# Design review: a minibinder for a Mucorineae ricin B lectin domain-containing protein

An isoleucine on a surface loop marks this site on a ricin B lectin domain-containing protein from Mucorineae, offering a hydrophobic side chain just ahead of a lysine and an aspartate. Every structure and change in binding described here is predicted, not measured.

Target sequence: MFDKSEKFPDGWFFIKNHSNGYVLMVDNESQEVGSPVVLSSLRTKDYSAQLWRYDPSGYLVNKKSGQVMDVAKGNAKAGVDIVQQILSKDVKEENNYQKFGLSPHGHIYLINKSNLVLGIKESFFARREGLHVHLQLIDKRHLDKKEQRWDFVLPVIKEKTEPAKRSISTFSNTSNSKLSAVAQIKEDGKLQL

Starting minibinder, 63 residues: MEGEVRGVAESEEKAKEYASNLAELLYRLEPNVRYRVKIKMTRLPDGRIRFRIRFWEEPRRRR

Backbone model:
């Protein structure tokens, strides 16, 4: 269906439903693996659980939890809830349902089953806080169906304790991670424990 | 950014792998940010591992 993909925005963004203006969030700001992705009203502060970022490998990452968007129980079919999950590296690529693409019409589709898109259940309570987001079959005859379309909103950048000088100095240090009793990420991204 | 991941893994090795995957993703997304990642593990009665992985930005050094 979507031979042509659209680019997600750079950086962190809200993912807003075109039908009701609510945004994707992990339910109750949960830190638990497998927690559902739901709709929530857009916040003006303390919104890290409502921010997502697109990794070039295809993952949508939640800012608060560091987990990626996934399908419940690895079951990629219509009606299945969207959840957060730890990034998986040991599944076969054709069964990797943690990778999403964006259509020119604002559909967020599952790369390995591109006829499945993020949507909300059409119901009397479609605008309720906490409404679950799930996979739906794309309606090819109604690509403007608002329940399956998403808009991307950038957060307002508030004041931050930015160094006045150089971002370049923080970028040039890709030295090795240190071994320690407490694992930490250095410039190379490796966990050493 | 700052956060925590909680769940259950089949083994300590799998839990550590999850922490490693998280660390790699954070670095890929924000290579100019130093993160700390800490994992705590508890063995459940059935032998599985309850884990908690915390991550946060290291404060800017004072120098």
């Amino acid at each position: 269906m979507f031979d042509k993909s659209e680019k997600f925005p750079d950086g962190w963004f809200f993912i807003k439903n075109h039908s009701n203006g609510y945004v994707l969030m992990v339910d109750n700001e949960s830190q638990e693996v497998g927690s559902p992705v739901v709709l929530s009203s857009l916040r003006t502060k303390d919104y890290s659980a409502q921010l997502w970022r697109y990794d070039p490998s295809g993952y949508l990452v939640n800012k608060k939890s560091g987990q990626v968007m996934d399908v419940a129980k690895g079951n990629a079919k219509a009606g299945v809830d969207i959840v957060q999950q730890i990034l998986s590296k040991d599944v076969k690529e054709e069964n990797n349902y943690q990778k999403f693409g964006l259509s020119p019409h604002g559909h967020i589709y599952l790369i390995n089953k591109s006829n499945l898109v993020l949507g909300i259940k059409e119901s009397f309570f479609a605008r309720r806080e906490g409404l679950h987001v799930h996979l739906q079959l794309i309606d090819k005859r109604h690509l403007d169906k608002k329940e399956q379309r998403w808009d991307f909103v950038l957060p307002v950048i508030k004041e931050k304790t930015e160094p006045a000088k150089r971002s370049i100095s923080t970028f040039s240090n890709t030295s090795n991670s240190k071994l320690s009793a407490v694992a930490q990420i250095k410039e190379d991204g490796k966990l050493q424990l | 950014m700052e956060g925590e991941v909680r769940g259950v893994a089949e083994s300590e090795e799998k839990a550590k792998e999850y922490a490693s995957n998280l660390a790699e993703l954070l670095y890929r997304l924000e290579p100019n940010v130093r993160y700390r990642v800490k994992i705590k593990m508890t063995r459940l009665p059935d032998g599985r591992i309850r884990f908690r992985i915390r991550f946060w930005e290291e404060p800017r050094r004072r120098r």

That isoleucine is the target's Ile86, initially covered by binder residues Val5, Tyr18 and Phe51. The binder's first strand pairs with the backbone of target Gln31 and Val33, while its helix runs from target Asp90 across to Val61, Asp55 and Arg53. The target's C-terminal stretch, including Ile185 and Leu191, lies against the binder's helix and second strand. Each round makes one swap in the template, meaning the best design so far.

Round 1. Glu4Gln, in the binder's first strand, comes out level with the template in the prediction. The glutamate rests against target Gln31 and hydrogen-bonds to it through the backbone. Glutamine keeps these contacts and adds a hydrogen bond to the same residue, but the binder shifts, and its Tyr27 and Tyr35 lose packing against the target's C-terminal stretch. Gain and loss may cancel, and Glu4 stays.

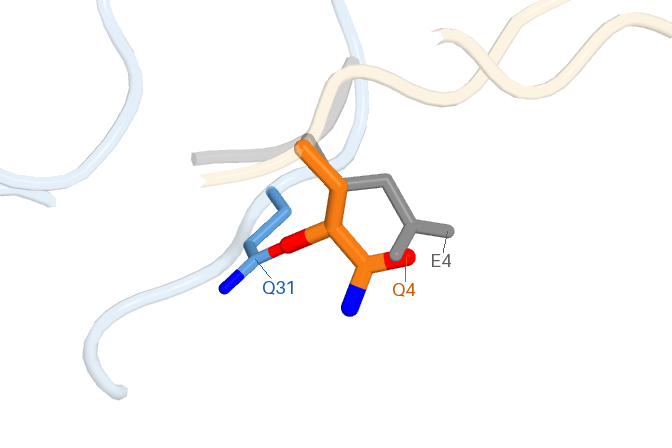
Glu4Gln beside target Gln31, with the old side chain in gray, the new one in orange and the target in blue. In every panel, a dashed line is a polar contact in that particular model; the description keeps to bonds found in a majority of the models.

Round 2. With Tyr18Val, in the helix, the design comes out behind in the prediction. The tyrosine lies against target Ile86, whereas the valine variant cannot be placed reliably on the target. A short, branched side chain probably covers the isoleucine less well and is also less suited to a helix. The template keeps Tyr18.

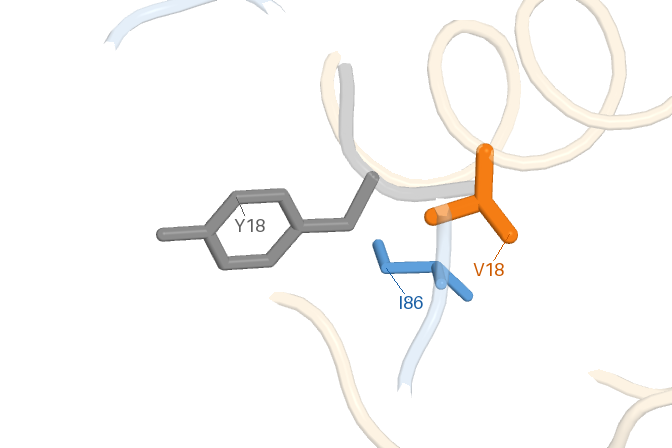
Tyr18Val, shown with target Ile86.

Round 3. Tyr27Leu, late in the helix, leaves the prediction about where it was. The tyrosine ring leans on target Asp188 and Gly189; leucine finds no lasting partner, and the binder repositions. That contact with the C-terminal stretch appears dispensable, but removing it brings no advantage, so the swap is dropped.

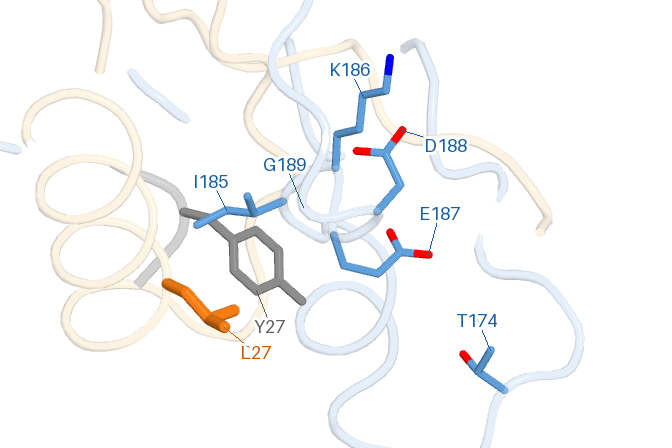
Tyr27Leu with nearby target residues, including Ile185, Asp188 and Gly189.

Round 4. The helix swap Ser20Asp comes out even in the prediction. Serine touches target Leu191, a hydrophobic neighbour with little to offer a carboxylate, and aspartate holds no consistent contact. As the binder moves, its Ala23 also leaves target Ile185, and its Tyr27 leaves Asp188 and Gly189. These losses seem to cost little. Ser20 remains.

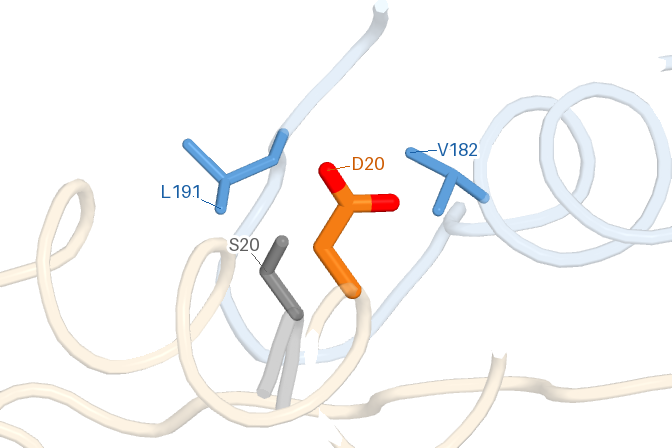
Ser20Asp near target Val182 and Leu191.

Round 5. Asn21Arg, at the next helix position, comes out ahead in the prediction. Asparagine hydrogen-bonds to the backbone of target Leu87 and rests against Lys89. Arginine preserves this arrangement, lies along Ile86 and forms a salt bridge with Asp90. Its long aliphatic stem and positive tip plausibly suit a loop that has both hydrophobic and acidic side chains. The binder's second strand gives up contacts with target Ala183, Gln184 and Ile185, apparently an affordable trade. Arg21 enters the template.

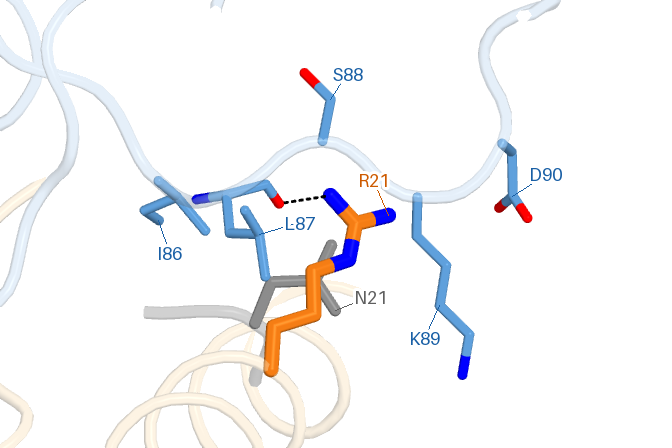
Asn21Arg against the target loop from Ile86 to Asp90.

Round 6. Leu22Phe, also in the helix, comes out far behind in the prediction. Leucine sits against target Gly66, and with phenylalanine no dependable arrangement of the complex emerges. Because glycine has no side chain, the binder meets the target's backbone directly here, and there may be too little room for a rigid ring. The swap is discarded.

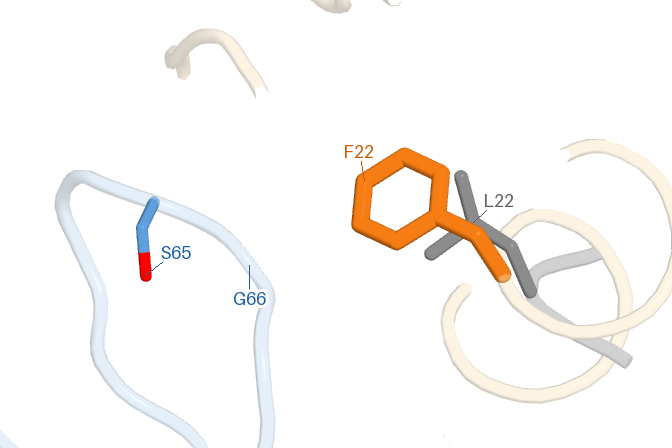
Leu22Phe opposite target Ser65 and Gly66.

Round 7. The prediction puts Arg50Gln, in the third strand, on a par with the template. Arginine forms a salt bridge with target Glu32; neutral glutamine makes no persistent contact, and the binder settles differently. The salt bridge therefore looks optional, although Arg50 is retained.

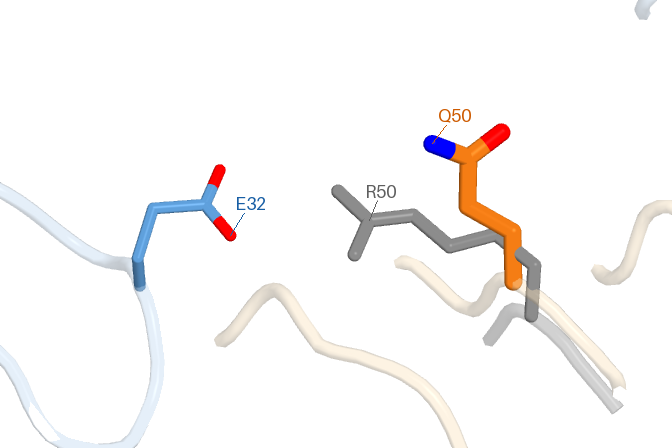
Arg50Gln beside target Glu32.

Round 8. Tyr35Phe, in the second strand, moves the design ahead in the prediction. The tyrosine has had no stable target contact since round 5. Phenylalanine packs against target Ile185, with a shift in the binder's position. Removing the hydroxyl leaves a wholly nonpolar ring, which may sit more comfortably by an isoleucine, though the repositioning could also contribute. Phe35 is carried forward with Arg21.

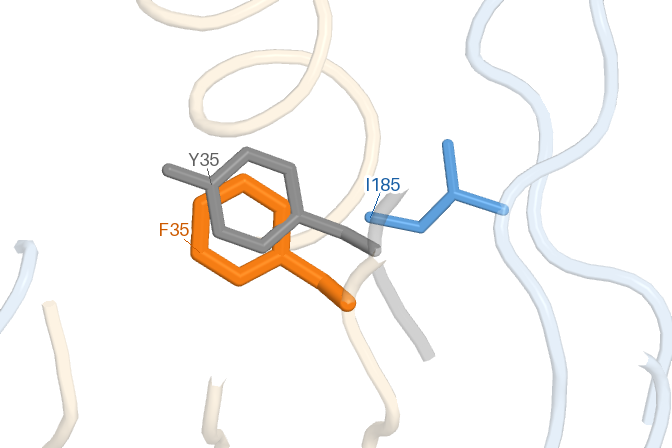
Tyr35Phe, shown with target Ile185.

Round 9. Glu2Tyr, at the start of the first strand, falls far behind in the prediction. Glutamate only grazes target Lys63 and Lys64, and tyrosine grazes Lys64 alone. Elsewhere, binder Phe55 loses its packing against target Gly66. Removing a negative charge near the lysines might matter, but such faint contacts do not explain so large a setback. Glu2 stays.

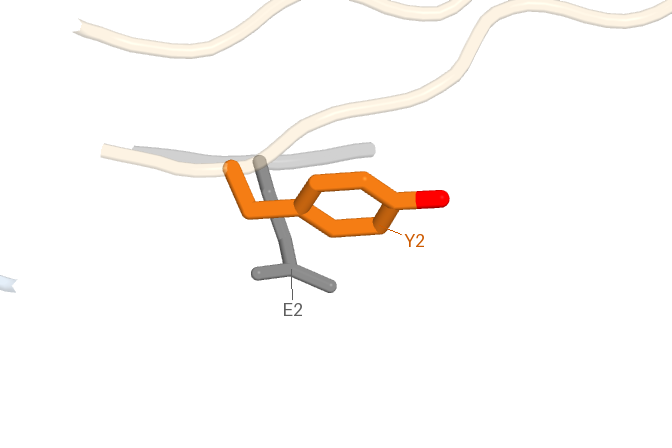
Glu2Tyr, with no target residue near enough to be drawn.

Round 10. Lys40Glu reverses a charge on the second strand and comes out level in the prediction. Either side chain merely brushes target Leu179 and Ser180, which suggests that the target is largely indifferent to charge here. A hydrogen bond appears between binder Glu58 and target Gln184 without evident benefit, and the template is unchanged.

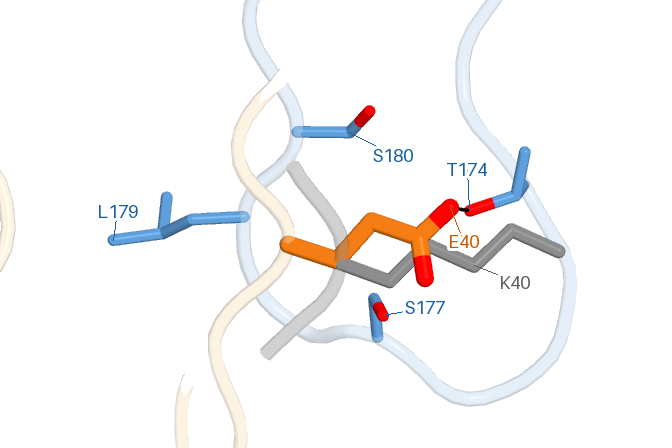
Lys40Glu among target Thr174, Ser177, Leu179 and Ser180.

Round 11. With Ala19Glu, in the helix, the design comes out behind in the prediction. Alanine makes glancing contact with target Leu191; glutamate gains no steady partner, and the binder is displaced. A larger, charged side chain may fit poorly near that leucine or against the binder's own strands, but the contacts leave the cause open. Ala19 is kept.

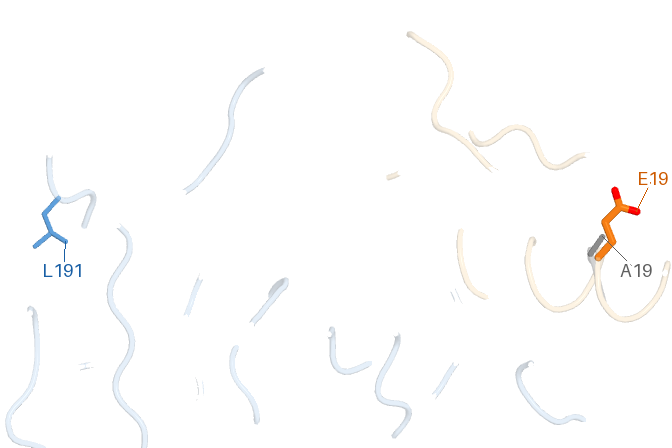
Ala19Glu near target Leu191.

Round 12. Leu22Val comes out ahead in the prediction. The shorter side chain gives up leucine's contact with target Gly66 and makes no regular contact of its own. Its helix neighbours gain instead: Ser20 meets target Leu191 and Arg21 packs against Leu87, while binder Glu4 loses its packing on target Gln31. Together with the phenylalanine result, this suggests a cramped spot where less bulk lets the helix seat better. Val22 joins the template.

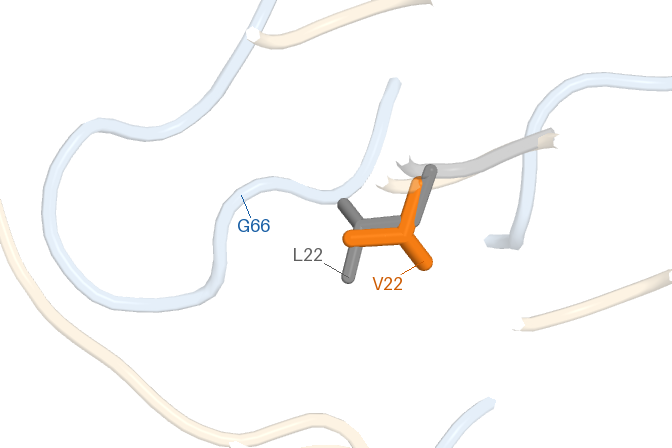
Leu22Val opposite target Gly66.

Round 13. In the prediction, the third-strand swap Arg50Trp ends up far behind. The salt bridge to target Glu32 disappears, and tryptophan establishes nothing in its place. The binder shifts: Glu4 regains packing on target Gln31, but Arg6 loses a hydrogen bond to that residue, and Lys16 and Ser20 part from target Leu193 and Leu191. Since glutamine removes the same salt bridge without penalty, the bulky ring is the likelier cause. Arg50 stays.

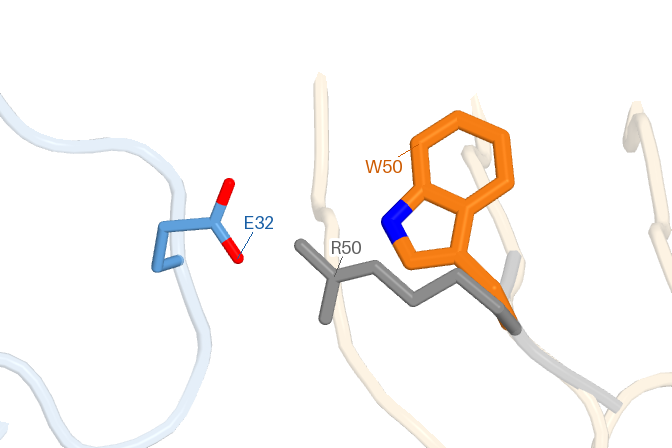
Arg50Trp beside target Glu32.

Round 14. Ser20Arg, in the helix, ties with the template in the prediction. Arginine lies against target Leu191 as serine does, and binder Glu4 recovers its packing on target Gln31. With aspartate also making little difference, position 20 appears tolerant of both size and charge. The serine is left in place.

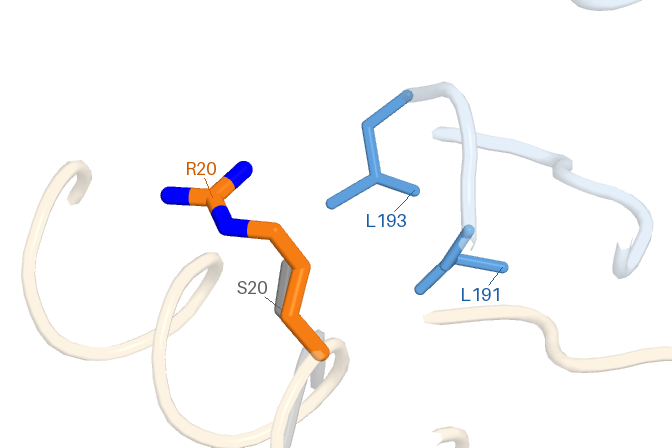
Ser20Arg with target Leu191 and Leu193.

Round 15. Glu4Trp, in the first strand, comes out far behind in the prediction. In this template the glutamate only skims target Gln31, Lys64 and Ser65. Tryptophan does pack against Gln31, but binder Arg6 loses a hydrogen bond there, and binder Lys16 and Ser20 lose target Leu193 and Leu191. The same losses accompany Arg50Trp. Given that glutamine is tolerated at position 4, the large ring probably disturbs the surrounding fit. The swap is not kept.

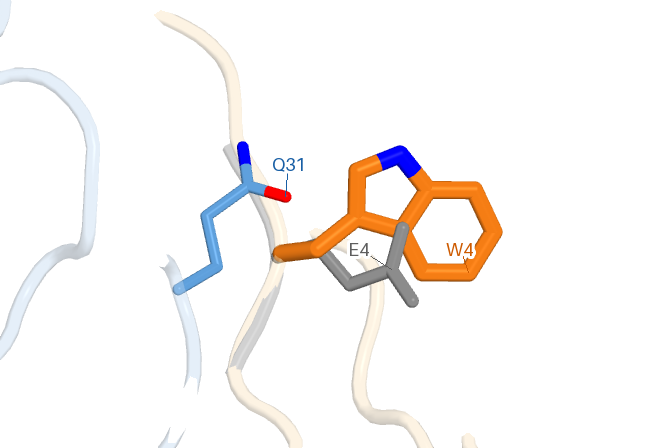
Glu4Trp at target Gln31, with the old binder laid onto the new pose.

Round 16. Val5Thr, in the first strand, puts the design ahead in the prediction. Valine packs against target Gln67 and Ile86. Threonine, similar in shape but carrying a hydroxyl, keeps Gln67, lets go of Ile86 and hydrogen-bonds to the backbone of Ser65. The binder moves, and its Glu4 pairs backbone to backbone with target Lys64. These polar contacts seem to outweigh the helix's lost packing against target Ile185, Leu191 and Leu193. Thr5 is adopted.

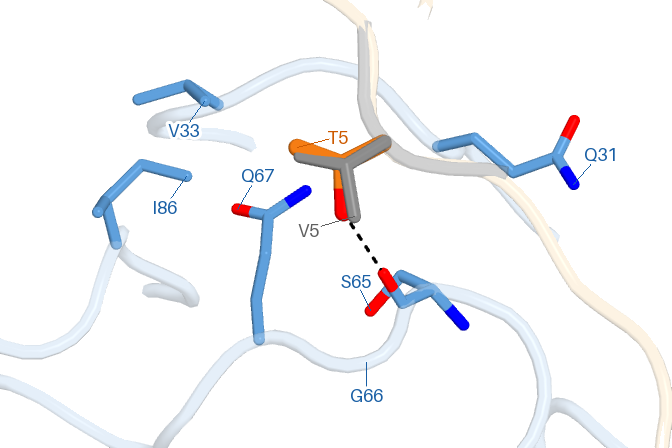
Val5Thr among target residues including Ser65, Gln67 and Ile86, with the old binder laid onto the new pose.

Round 17. Ile39Leu, in the second strand, comes out about even in the prediction. Neither side chain holds a lasting contact with the target, and although the binder's placement changes, the exchange of one hydrophobic isomer for another seems unimportant. Ile39 remains.

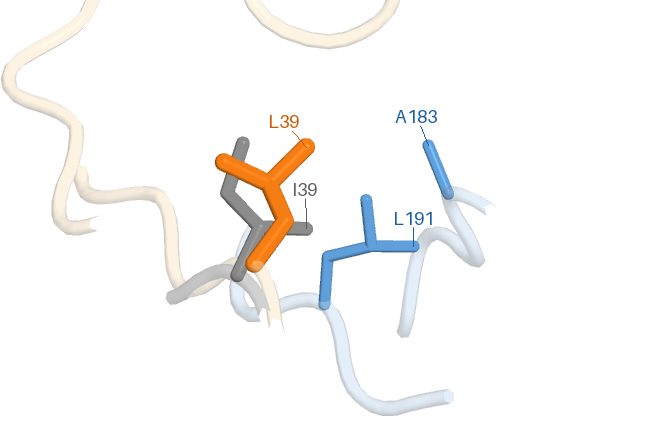
Ile39Leu near target Ala183 and Leu191, with the old binder laid onto the new pose.

The best design overall is the template from round 16, carrying Val5Thr, Asn21Arg, Leu22Val and Tyr35Phe. It comes out far ahead of the starting design in the prediction, and its interface is modelled with confidence.

Final sequence: MEGETRGVAESEEKAKEYASRVAELLYRLEPNVRFRVKIKMTRLPDGRIRFRIRFWEEPRRRR

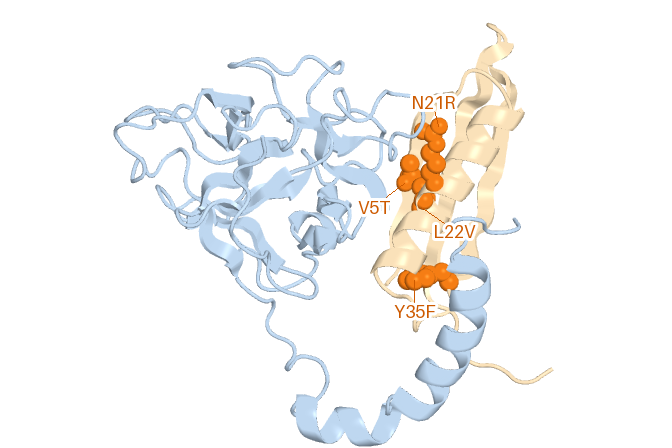
The whole final complex, with the target in pale blue, the binder in pale orange and the side chains that differ from the start as orange spheres.

The predictions favor a binder that engages the target's Ile86 loop with both hydrophobic surface and positive charge. Binder Tyr18 covers the isoleucine, Arg21 reaches along it to Asp90, and a small side chain at position 22 suits the approach to target Gly66. On the first strand they favor hydrogen bonds to the target's backbone: Thr5 to Ser65, Glu4 to Lys64, and Arg6 to Gln31 and Val33. Binder Leu25 and Leu29 cover target Val61, flanked by salt bridges from binder Glu24, Arg28 and Glu30 to target Lys89, Asp55 and Arg53, though no round tests these positions.

Contacts with the target's C-terminal stretch look less dependable, as none persists in the final model. That includes the contact made by Phe35, even though phenylalanine is preferred to tyrosine when introduced. Binder positions 20, 27, 39 and 40 tolerate the swaps tried. The predictions argue against shrinking Tyr18 to valine or placing glutamate at position 19, and most strongly against the large aromatic side chains tried at positions 2, 4, 22 and 50.